Researcher: The target is dephospho-CoA kinase from Bacillota, with this sequence: MVVFGITGGSGSGKTSVSKMLEKLGVHIIDTDVIAHEIVEPNSDCLNELVDYFGDSILNDDKTLNRKKLASIAFSDKQKTEALSNITHKYIKAEVVKDINTTDAELVGVDGAVIIGSNVEPLCEFIVSVIADKQSRITRIKTRDNITDEQAIQRINAQNDDEFYKENSMYIIYNNGDIAQLESDVVGLFNKIKGNSFE

The starting minibinder is: MSEGRVDRKNLRAIFAQLGGISPEEFEEFVEDVFEEASGDPEAMFRALSELISLIYLFFPPDSEEAEELKDLVLEIFKRYRNR

The predicted pose of the binder on its target:
Amino acid sequence: MVVFGITGGSGSGKTSVSKMLEKLGVHIIDTDVIAHEIVEPNSDCLNELVDYFGDSILNDDKTLNRKKLASIAFSDKQKTEALSNITHKYIKAEVVKDINTTDAELVGVDGAVIIGSNVEPLCEFIVSVIADKQSRITRIKTRDNITDEQAIQRINAQNDDEFYKENSMYIIYNNGDIAQLESDVVGLFNKIKGNSFE
Amino acid sequence: MSEGRVDRKNLRAIFAQLGGISPEEFEEFVEDVFEEASGDPEAMFRALSELISLIYLFFPPDSEEAEELKDLVLEIFKRYRNR
Repeated sequence: MVVFGITGGSGSGKTSVSKMLEKLGVHIIDTDVIAHEIVEPNSDCLNELVDYFGDSILNDDKTLNRKKLASIAFSDKQKTEALSNITHKYIKAEVVKDINTTDAELVGVDGAVIIGSNVEPLCEFIVSVIADKQSRITRIKTRDNITDEQAIQRINAQNDDEFYKENSMYIIYNNGDIAQLESDVVGLFNKIKGNSFE
Repeated sequence: MSEGRVDRKNLRAIFAQLGGISPEEFEEFVEDVFEEASGDPEAMFRALSELISLIYLFFPPDSEEAEELKDLVLEIFKRYRNR
């Protein structure tokens, strides 16, 4: 079993790459979805949050009142740190459980921010998706229905390509040609799979 | 009709859903987090990771709300990364 991270900036096309890898048989663990779902009713995470913050964070039906929790947590840095520490513990535990439960040979730990996270150490290496500035502008404009100038400002606010290159073993370039992207993803998959026989 | 461009009005709608915090209060909180981590690259990236994960705690991935908040956090992160 080989476990690797999958990440990339806004407009990079990371989600498309992860879907392509999943179709090839890679087991994808979506850490962003896990982060959202970790507080389902009767979860250990929700119970620990109630112990820390009190019953006031619950709706009448015992689901989390996300609005109430947000207002409490973001009012105080110590409360935000506690919320983060509790939730990240359970997010990592869920990722570890998923890794240990799957029979897949290749596992992708997918997230917006894998580099620097507490799940990064679970990954043998990182794959980052990078798109050139023009491709990112086009994709963000279409996704968000904004102008060229607004898209450029958004891209300039984000991490540069050198950040991903310095922290990743493999880079997938997504420069607008979907057929080329698919070919590159298949090539990466075969490279990772070939190395896993050793 | 002229639908609004992505701007601070979208953030107000998002925080109206959350209640109890304004966009300005959230932005100031994020600035304080990165200011404290400023000068330590590992602390900066850890703080970024934690804030993005908290956004997804409150809003589904792929939601417009999550993307807007993520973009705001990244914009602020970049301002403090180069200090």

Modeller: All structures and binding outcomes here are computed predictions, not laboratory measurements.

Researcher: What does p.Leu54Trp/p.Leu57Arg/p.Phe59Leu/p.Lys78Asp do to the binder?

Modeller: It ranks far worse, with no reliable placement on the target. In the parent sequence, Leu54 and Leu57 of helix 3 both lie against target Leu83. Extra bulk and charge may disrupt this greasy patch, though no single change can be blamed.

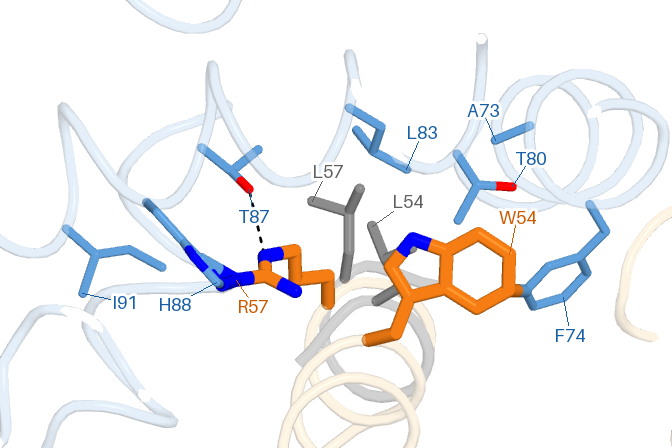
Binder p.Leu57Arg/p.Leu54Trp near target Leu83 and Thr87, with old side chains gray, new ones orange and target residues blue. Dashes in these pictures mark polar contacts in a single prediction; the text goes by what most predictions agree on, which may be fewer bonds.

Researcher: And p.Phe26Leu/p.Phe45Leu/p.Pro60Tyr/p.Glu67Val?

Modeller: Predicted binding is reduced. Binder Leu26, Leu45 and Tyr60 keep their predecessors' partners, but Val67 cannot make glutamate's salt bridge to target Arg143. Binder Leu18, Phe58 and Pro61 also lose contacts, suggesting a looser fit.

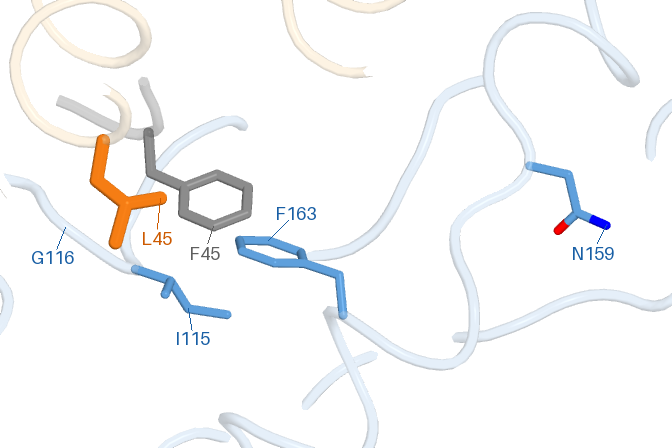
Binder p.Phe45Leu beside target Gly116 and Phe163.

Researcher: What about p.Leu18Gln/p.Ser49Lys/p.Tyr56His/p.Phe59Gln?

Modeller: The modelled interaction gets much weaker. The binder's polar Gln18 lets go of target Ala70, and His56 hydrogen-bonds to target Asp32 but leaves Ala112. Binder Lys49 reaches the backbone of target Ile115, while helix 4 loses hydrogen bonds to target Asn156 and Asn159.

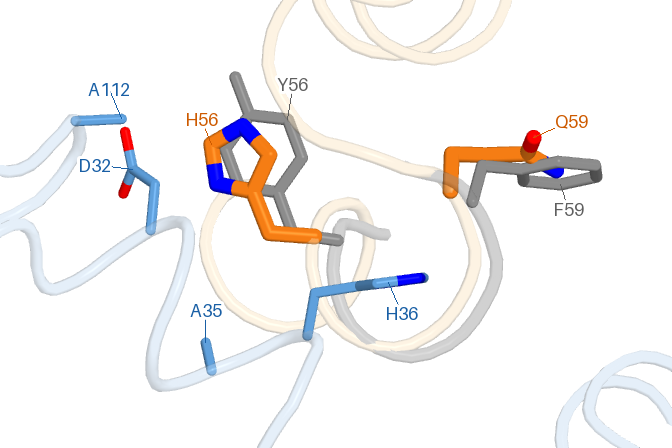
Binder p.Tyr56His/p.Phe59Gln near target Asp32, His36 and Ala112.

Researcher: How does p.Arg5Asn/p.Phe45Leu fare?

Modeller: Predicted binding is essentially unchanged. Binder Asn5 only grazes the target, and leucine replaces the ring at 45 against target Phe163. Binder Glu67 loses its salt bridge with little apparent cost.

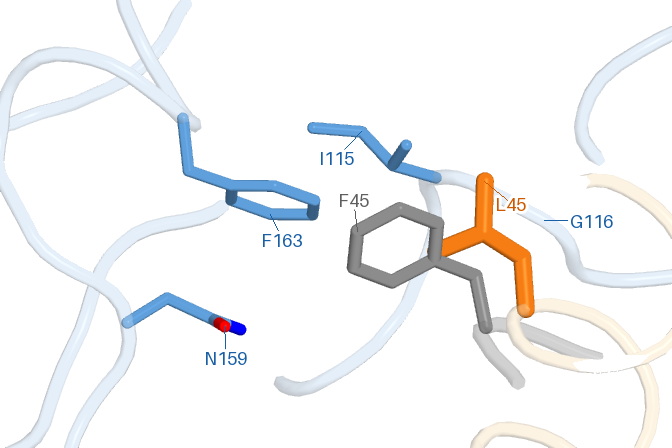
Binder p.Phe45Leu near target Ile115 and Phe163.

Researcher: And p.Leu48His/p.Leu57Phe?

Modeller: This mutant ranks worse. Binder Phe57 reaches further, to target Leu64 and Leu69, but Ser53 loses its hydrogen bond to target His88. Binder position 48, only marginally in contact before, turns polar and disengages. Either change could be responsible.

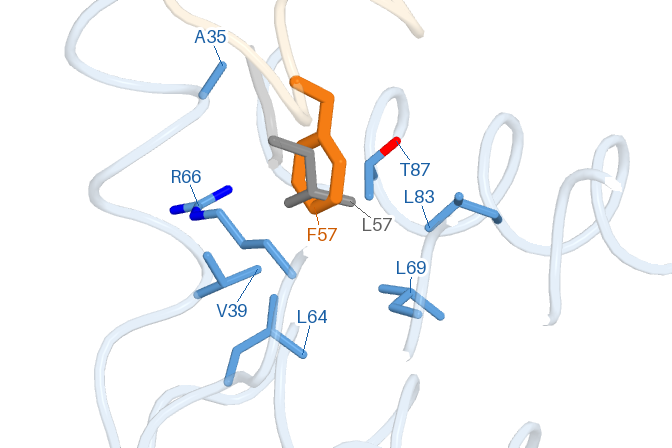
Binder p.Leu57Phe among target Val39, Leu64, Leu69 and Leu83.

Researcher: What happens with p.Lys9Glu/p.Ser22Thr/p.Ile55Val/p.Glu67Arg?

Modeller: It ranks about level with the parent sequence. Only position 67 holds a steady contact, and it trades a salt bridge with target Arg143 for one with Asp144. These opposite charges side by side may explain why either sign is tolerated.

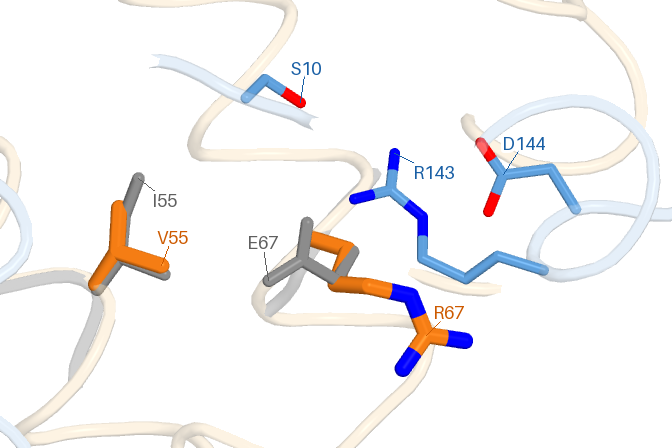
Binder p.Glu67Arg/p.Ile55Val, with target Arg143 and Asp144.

Researcher: And p.Phe29His/p.Leu54Val?

Modeller: The modelled interaction weakens. In binder helix 2, His29 gains a hydrogen bond to target Thr80 but leaves Phe74, which binder Val54 now touches. Binder Arg81 also loses its bond to target Asn159. Less hydrophobic bulk may be the problem.

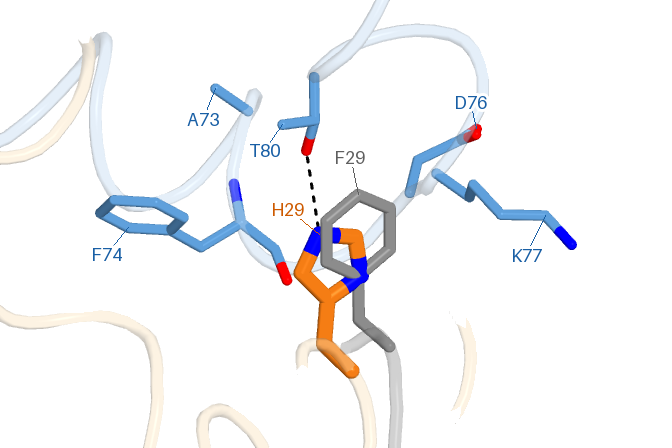
Binder p.Phe29His near target Phe74, Lys77 and Thr80.

Researcher: What comes of p.Phe45Leu/p.Ser53Asp?

Modeller: Predicted binding is improved, and this becomes the parent sequence. Binder Asp53 keeps serine's hydrogen bond to target His88 and adds contact with Ala35, despite the like charge of target Asp32 nearby. Binder Leu45 lies against target Gly116 and Phe163. Since it made little difference alongside Asn5, the aspartate probably drives the gain, perhaps as a better partner for histidine.

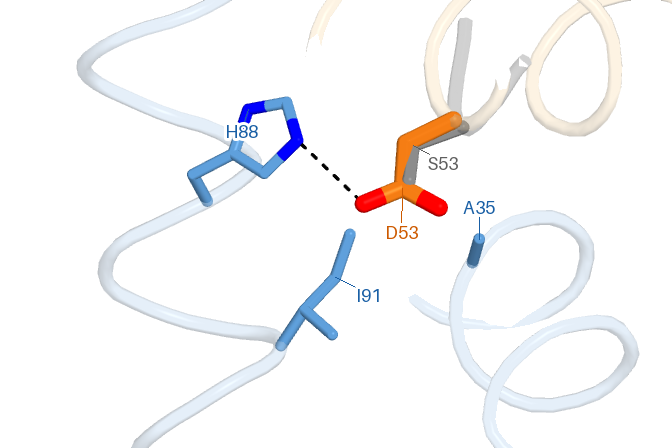
Binder p.Ser53Asp beside target Ala35, His88 and Ile91.

Researcher: What about p.Arg46Pro/p.Glu50Arg/p.Pro61Leu/p.Glu67Lys?

Modeller: That mutant ranks far worse. Binder Arg50 adds a hydrogen bond to target Asn85, but Leu61 loses the loop proline's contact with target His36, and Lys67 finds no partner. The new proline may also distort helix 3.

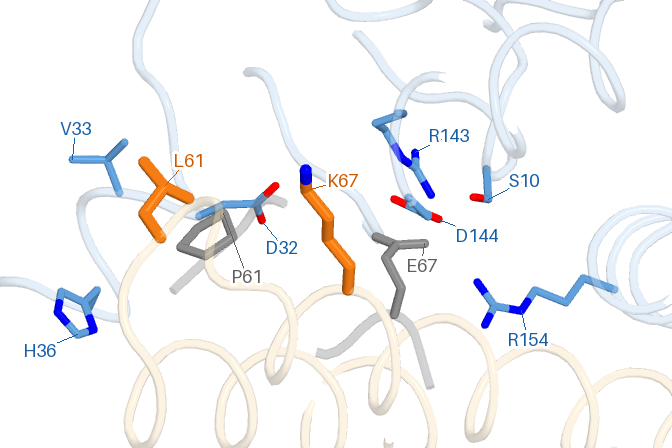
Binder p.Pro61Leu/p.Glu67Lys, with target Asp32, Val33, His36 and Arg143.

Researcher: And p.Phe58Tyr/p.Phe77Leu?

Modeller: Predicted binding falls sharply. Binder Phe58 nestles among target Arg66, Leu69, Ala70, Phe74 and Leu83, whereas tyrosine keeps only Ala70 and Phe74. Its hydroxyl probably suits this largely nonpolar pocket poorly. Binder position 77 has no lasting contact either way, though a folding effect is possible.

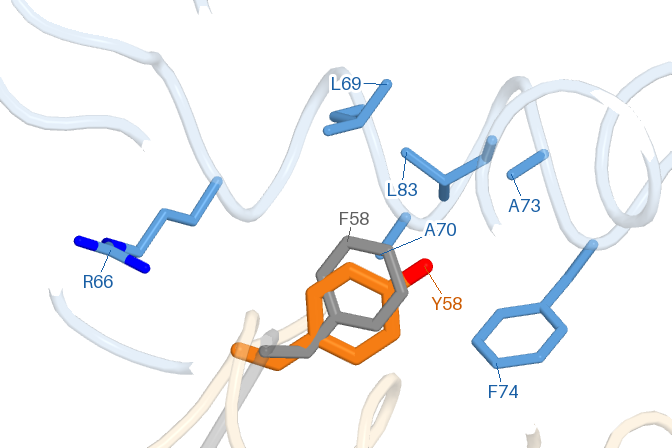
Binder p.Phe58Tyr near target Leu69, Ala70, Phe74 and Leu83.

Researcher: How about p.Arg46Tyr/p.Glu50Asp/p.Leu74Lys/p.Phe77Tyr?

Modeller: It ranks worse. Binder Tyr46 and Asp50 both gain hydrogen bonds to target His88, while Lys74 and Tyr77 hardly engage. The contacts don't explain the drop.

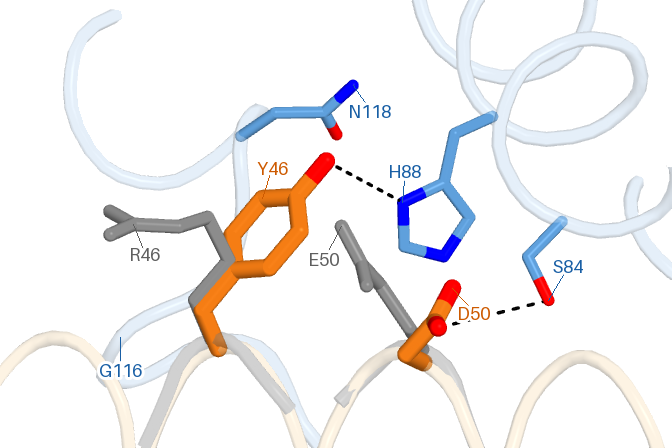
Binder p.Glu50Asp/p.Arg46Tyr near target His88 and Asn118.

Researcher: And p.Glu25Ile/p.Glu42Arg/p.Glu67Arg/p.Leu74Trp?

Modeller: The modelled interaction gets stronger, so all these changes enter the parent sequence. In helix 4, the binder's large Trp74 spans target Ala157, Gln158 and Asn159, where leucine had no steady contact. Binder Arg42 forms a new salt bridge with target Glu120, as does Arg67 with Asp144, while Ile25 merely brushes target Phe74. The credit cannot be divided, although Arg67 brought no gain in an earlier combination.

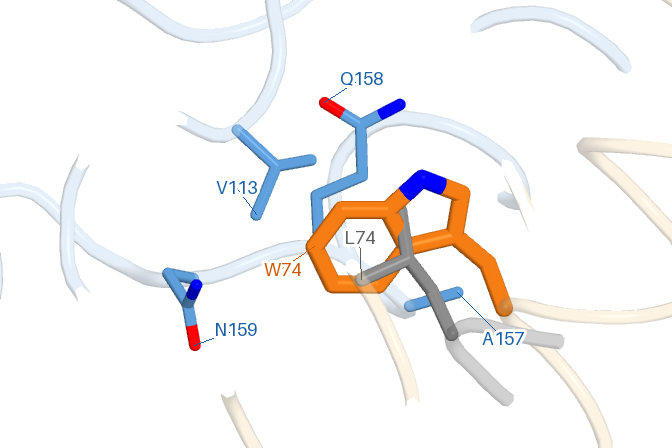
Binder p.Leu74Trp beside target Ala157, Gln158 and Asn159.

Researcher: What does p.Phe29Leu/p.Arg42Leu/p.Arg67Ile/p.Arg81Ile do?

Modeller: Predicted binding is reduced. Replacing the arginines removes salt bridges to target Glu120 and Asp144 and a hydrogen bond to Asn159, which aliphatic side chains cannot supply. Binder Leu29 keeps target Phe74 but trades Thr80 for Lys77.

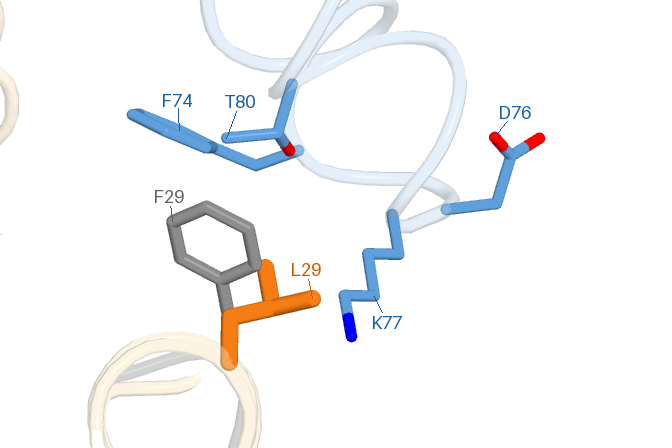
Binder p.Phe29Leu near target Phe74, Lys77 and Thr80.

Researcher: And p.Arg42Leu/p.Phe58Thr/p.Pro61Asn/p.Arg81Ala?

Modeller: This ranks far worse, and the binder's position becomes uncertain. The side chains that held target Glu120, His36 and Asn159 are gone, and threonine is probably too small to fill binder Phe58's pocket.

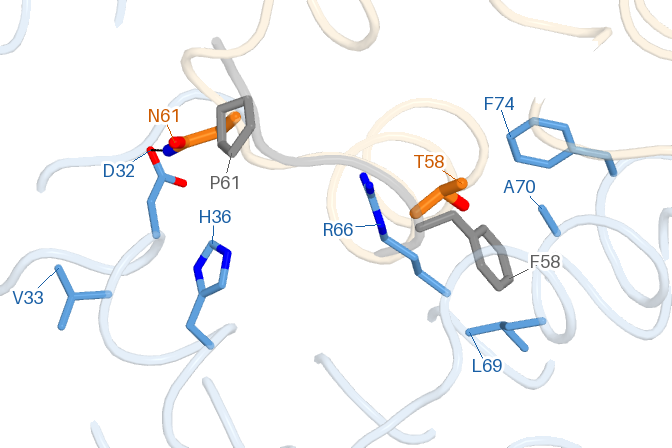
Binder p.Phe58Thr/p.Pro61Asn near target His36, Leu69 and Phe74.

Researcher: What about p.Asn10Ala/p.Phe29Tyr/p.Phe77Tyr/p.Lys78Ala?

Modeller: It ranks better and becomes the parent sequence. Binder Tyr29 moves off target Phe74 to lie along Lys77, Thr80 and Glu81, a polar surface that may suit its hydroxyl. Binder Tyr77 hydrogen-bonds to target Asn159, Ala78 settles against target Ala157, and Ala10 stays clear. Binder Glu68 also gains a salt bridge to target Arg154. Tyr77 made no contact in the mutant carrying Lys74, so it may depend on neighbours such as Trp74.

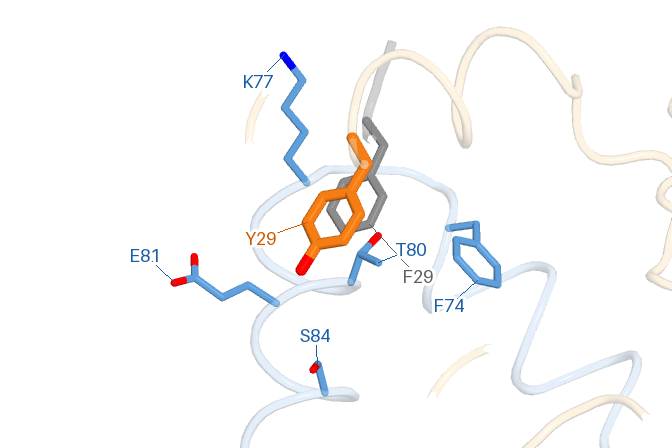
Binder p.Phe29Tyr beside target Lys77, Thr80 and Glu81.

Researcher: And p.Ser49Gln/p.Asp53Asn/p.Leu57Phe/p.Glu68Thr?

Modeller: Predicted binding stays about the same, so the parent sequence stands. Binder Gln49 adds hydrogen bonds to target His88 and Asn118, Asn53 keeps its bond to His88, and Phe57 touches more hydrophobic residues. However, Thr68 gives up the salt bridge to target Arg154, and binder Phe58 leaves target Leu69. Gains and losses may cancel.

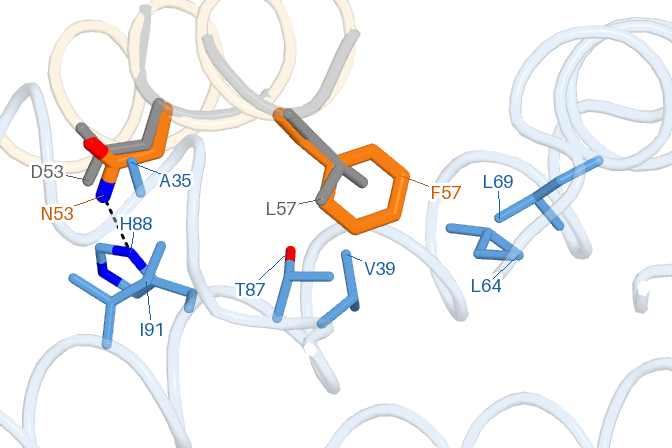
Binder p.Leu57Phe/p.Asp53Asn near target Val39, Leu69 and His88.

Researcher: Which design is best overall?

Modeller: The one combining p.Asn10Ala/p.Glu25Ile/p.Phe29Tyr/p.Glu42Arg/p.Phe45Leu/p.Ser53Asp/p.Glu67Arg/p.Leu74Trp/p.Phe77Tyr/p.Lys78Ala. It ranks far better than the start, with a confidently predicted interface: MSEGRVDRKALRAIFAQLGGISPEIFEEYVEDVFEEASGDPRAMLRALSELIDLIYLFFPPDSEEARELKDLVWEIYARYRNR

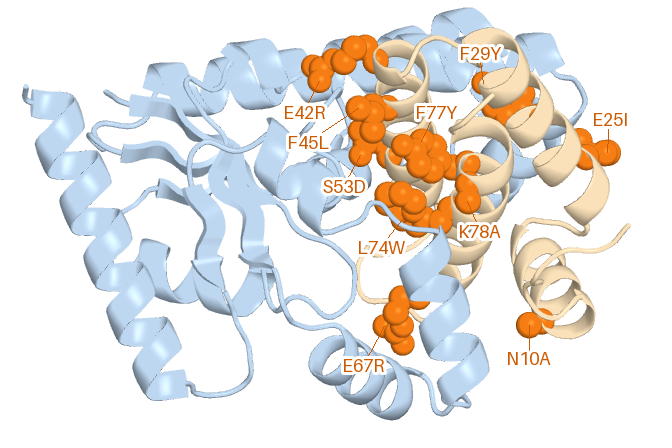
The final complex, with the target pale blue, the binder pale orange and side chains that differ from the start as orange spheres.

Researcher: So what does this target want from a binder?

Modeller: The predictions favor a hydrophobic centre on binder helix 3, with Leu54, Leu57 and especially Phe58 covering the surface around target Leu83 and Phe74. Binder Leu18, Ile21 and Phe26 extend it over target Ala70 and Phe74. Nearby, they favor a hydrogen-bonding partner for target His88, such as binder Asp53, a large aromatic at 29, and loop prolines 60 and 61 against target His36.

Further out, the best-ranked design pairs binder Arg42, Arg67 and Glu68 with target Glu120, Asp144 and Arg154, and sets binder Trp74, Tyr77 and Arg81 against the target stretch from Ala157 to Asn159. Most of these residues were tested only in combination, so their individual worth is uncertain.

The predictions argue against polar or charged replacements in the hydrophobic centre, even an added hydroxyl at 58, against proline within helix 3, and against stripping the outer arginines together. Extra contacts alone are no guarantee of better predicted binding.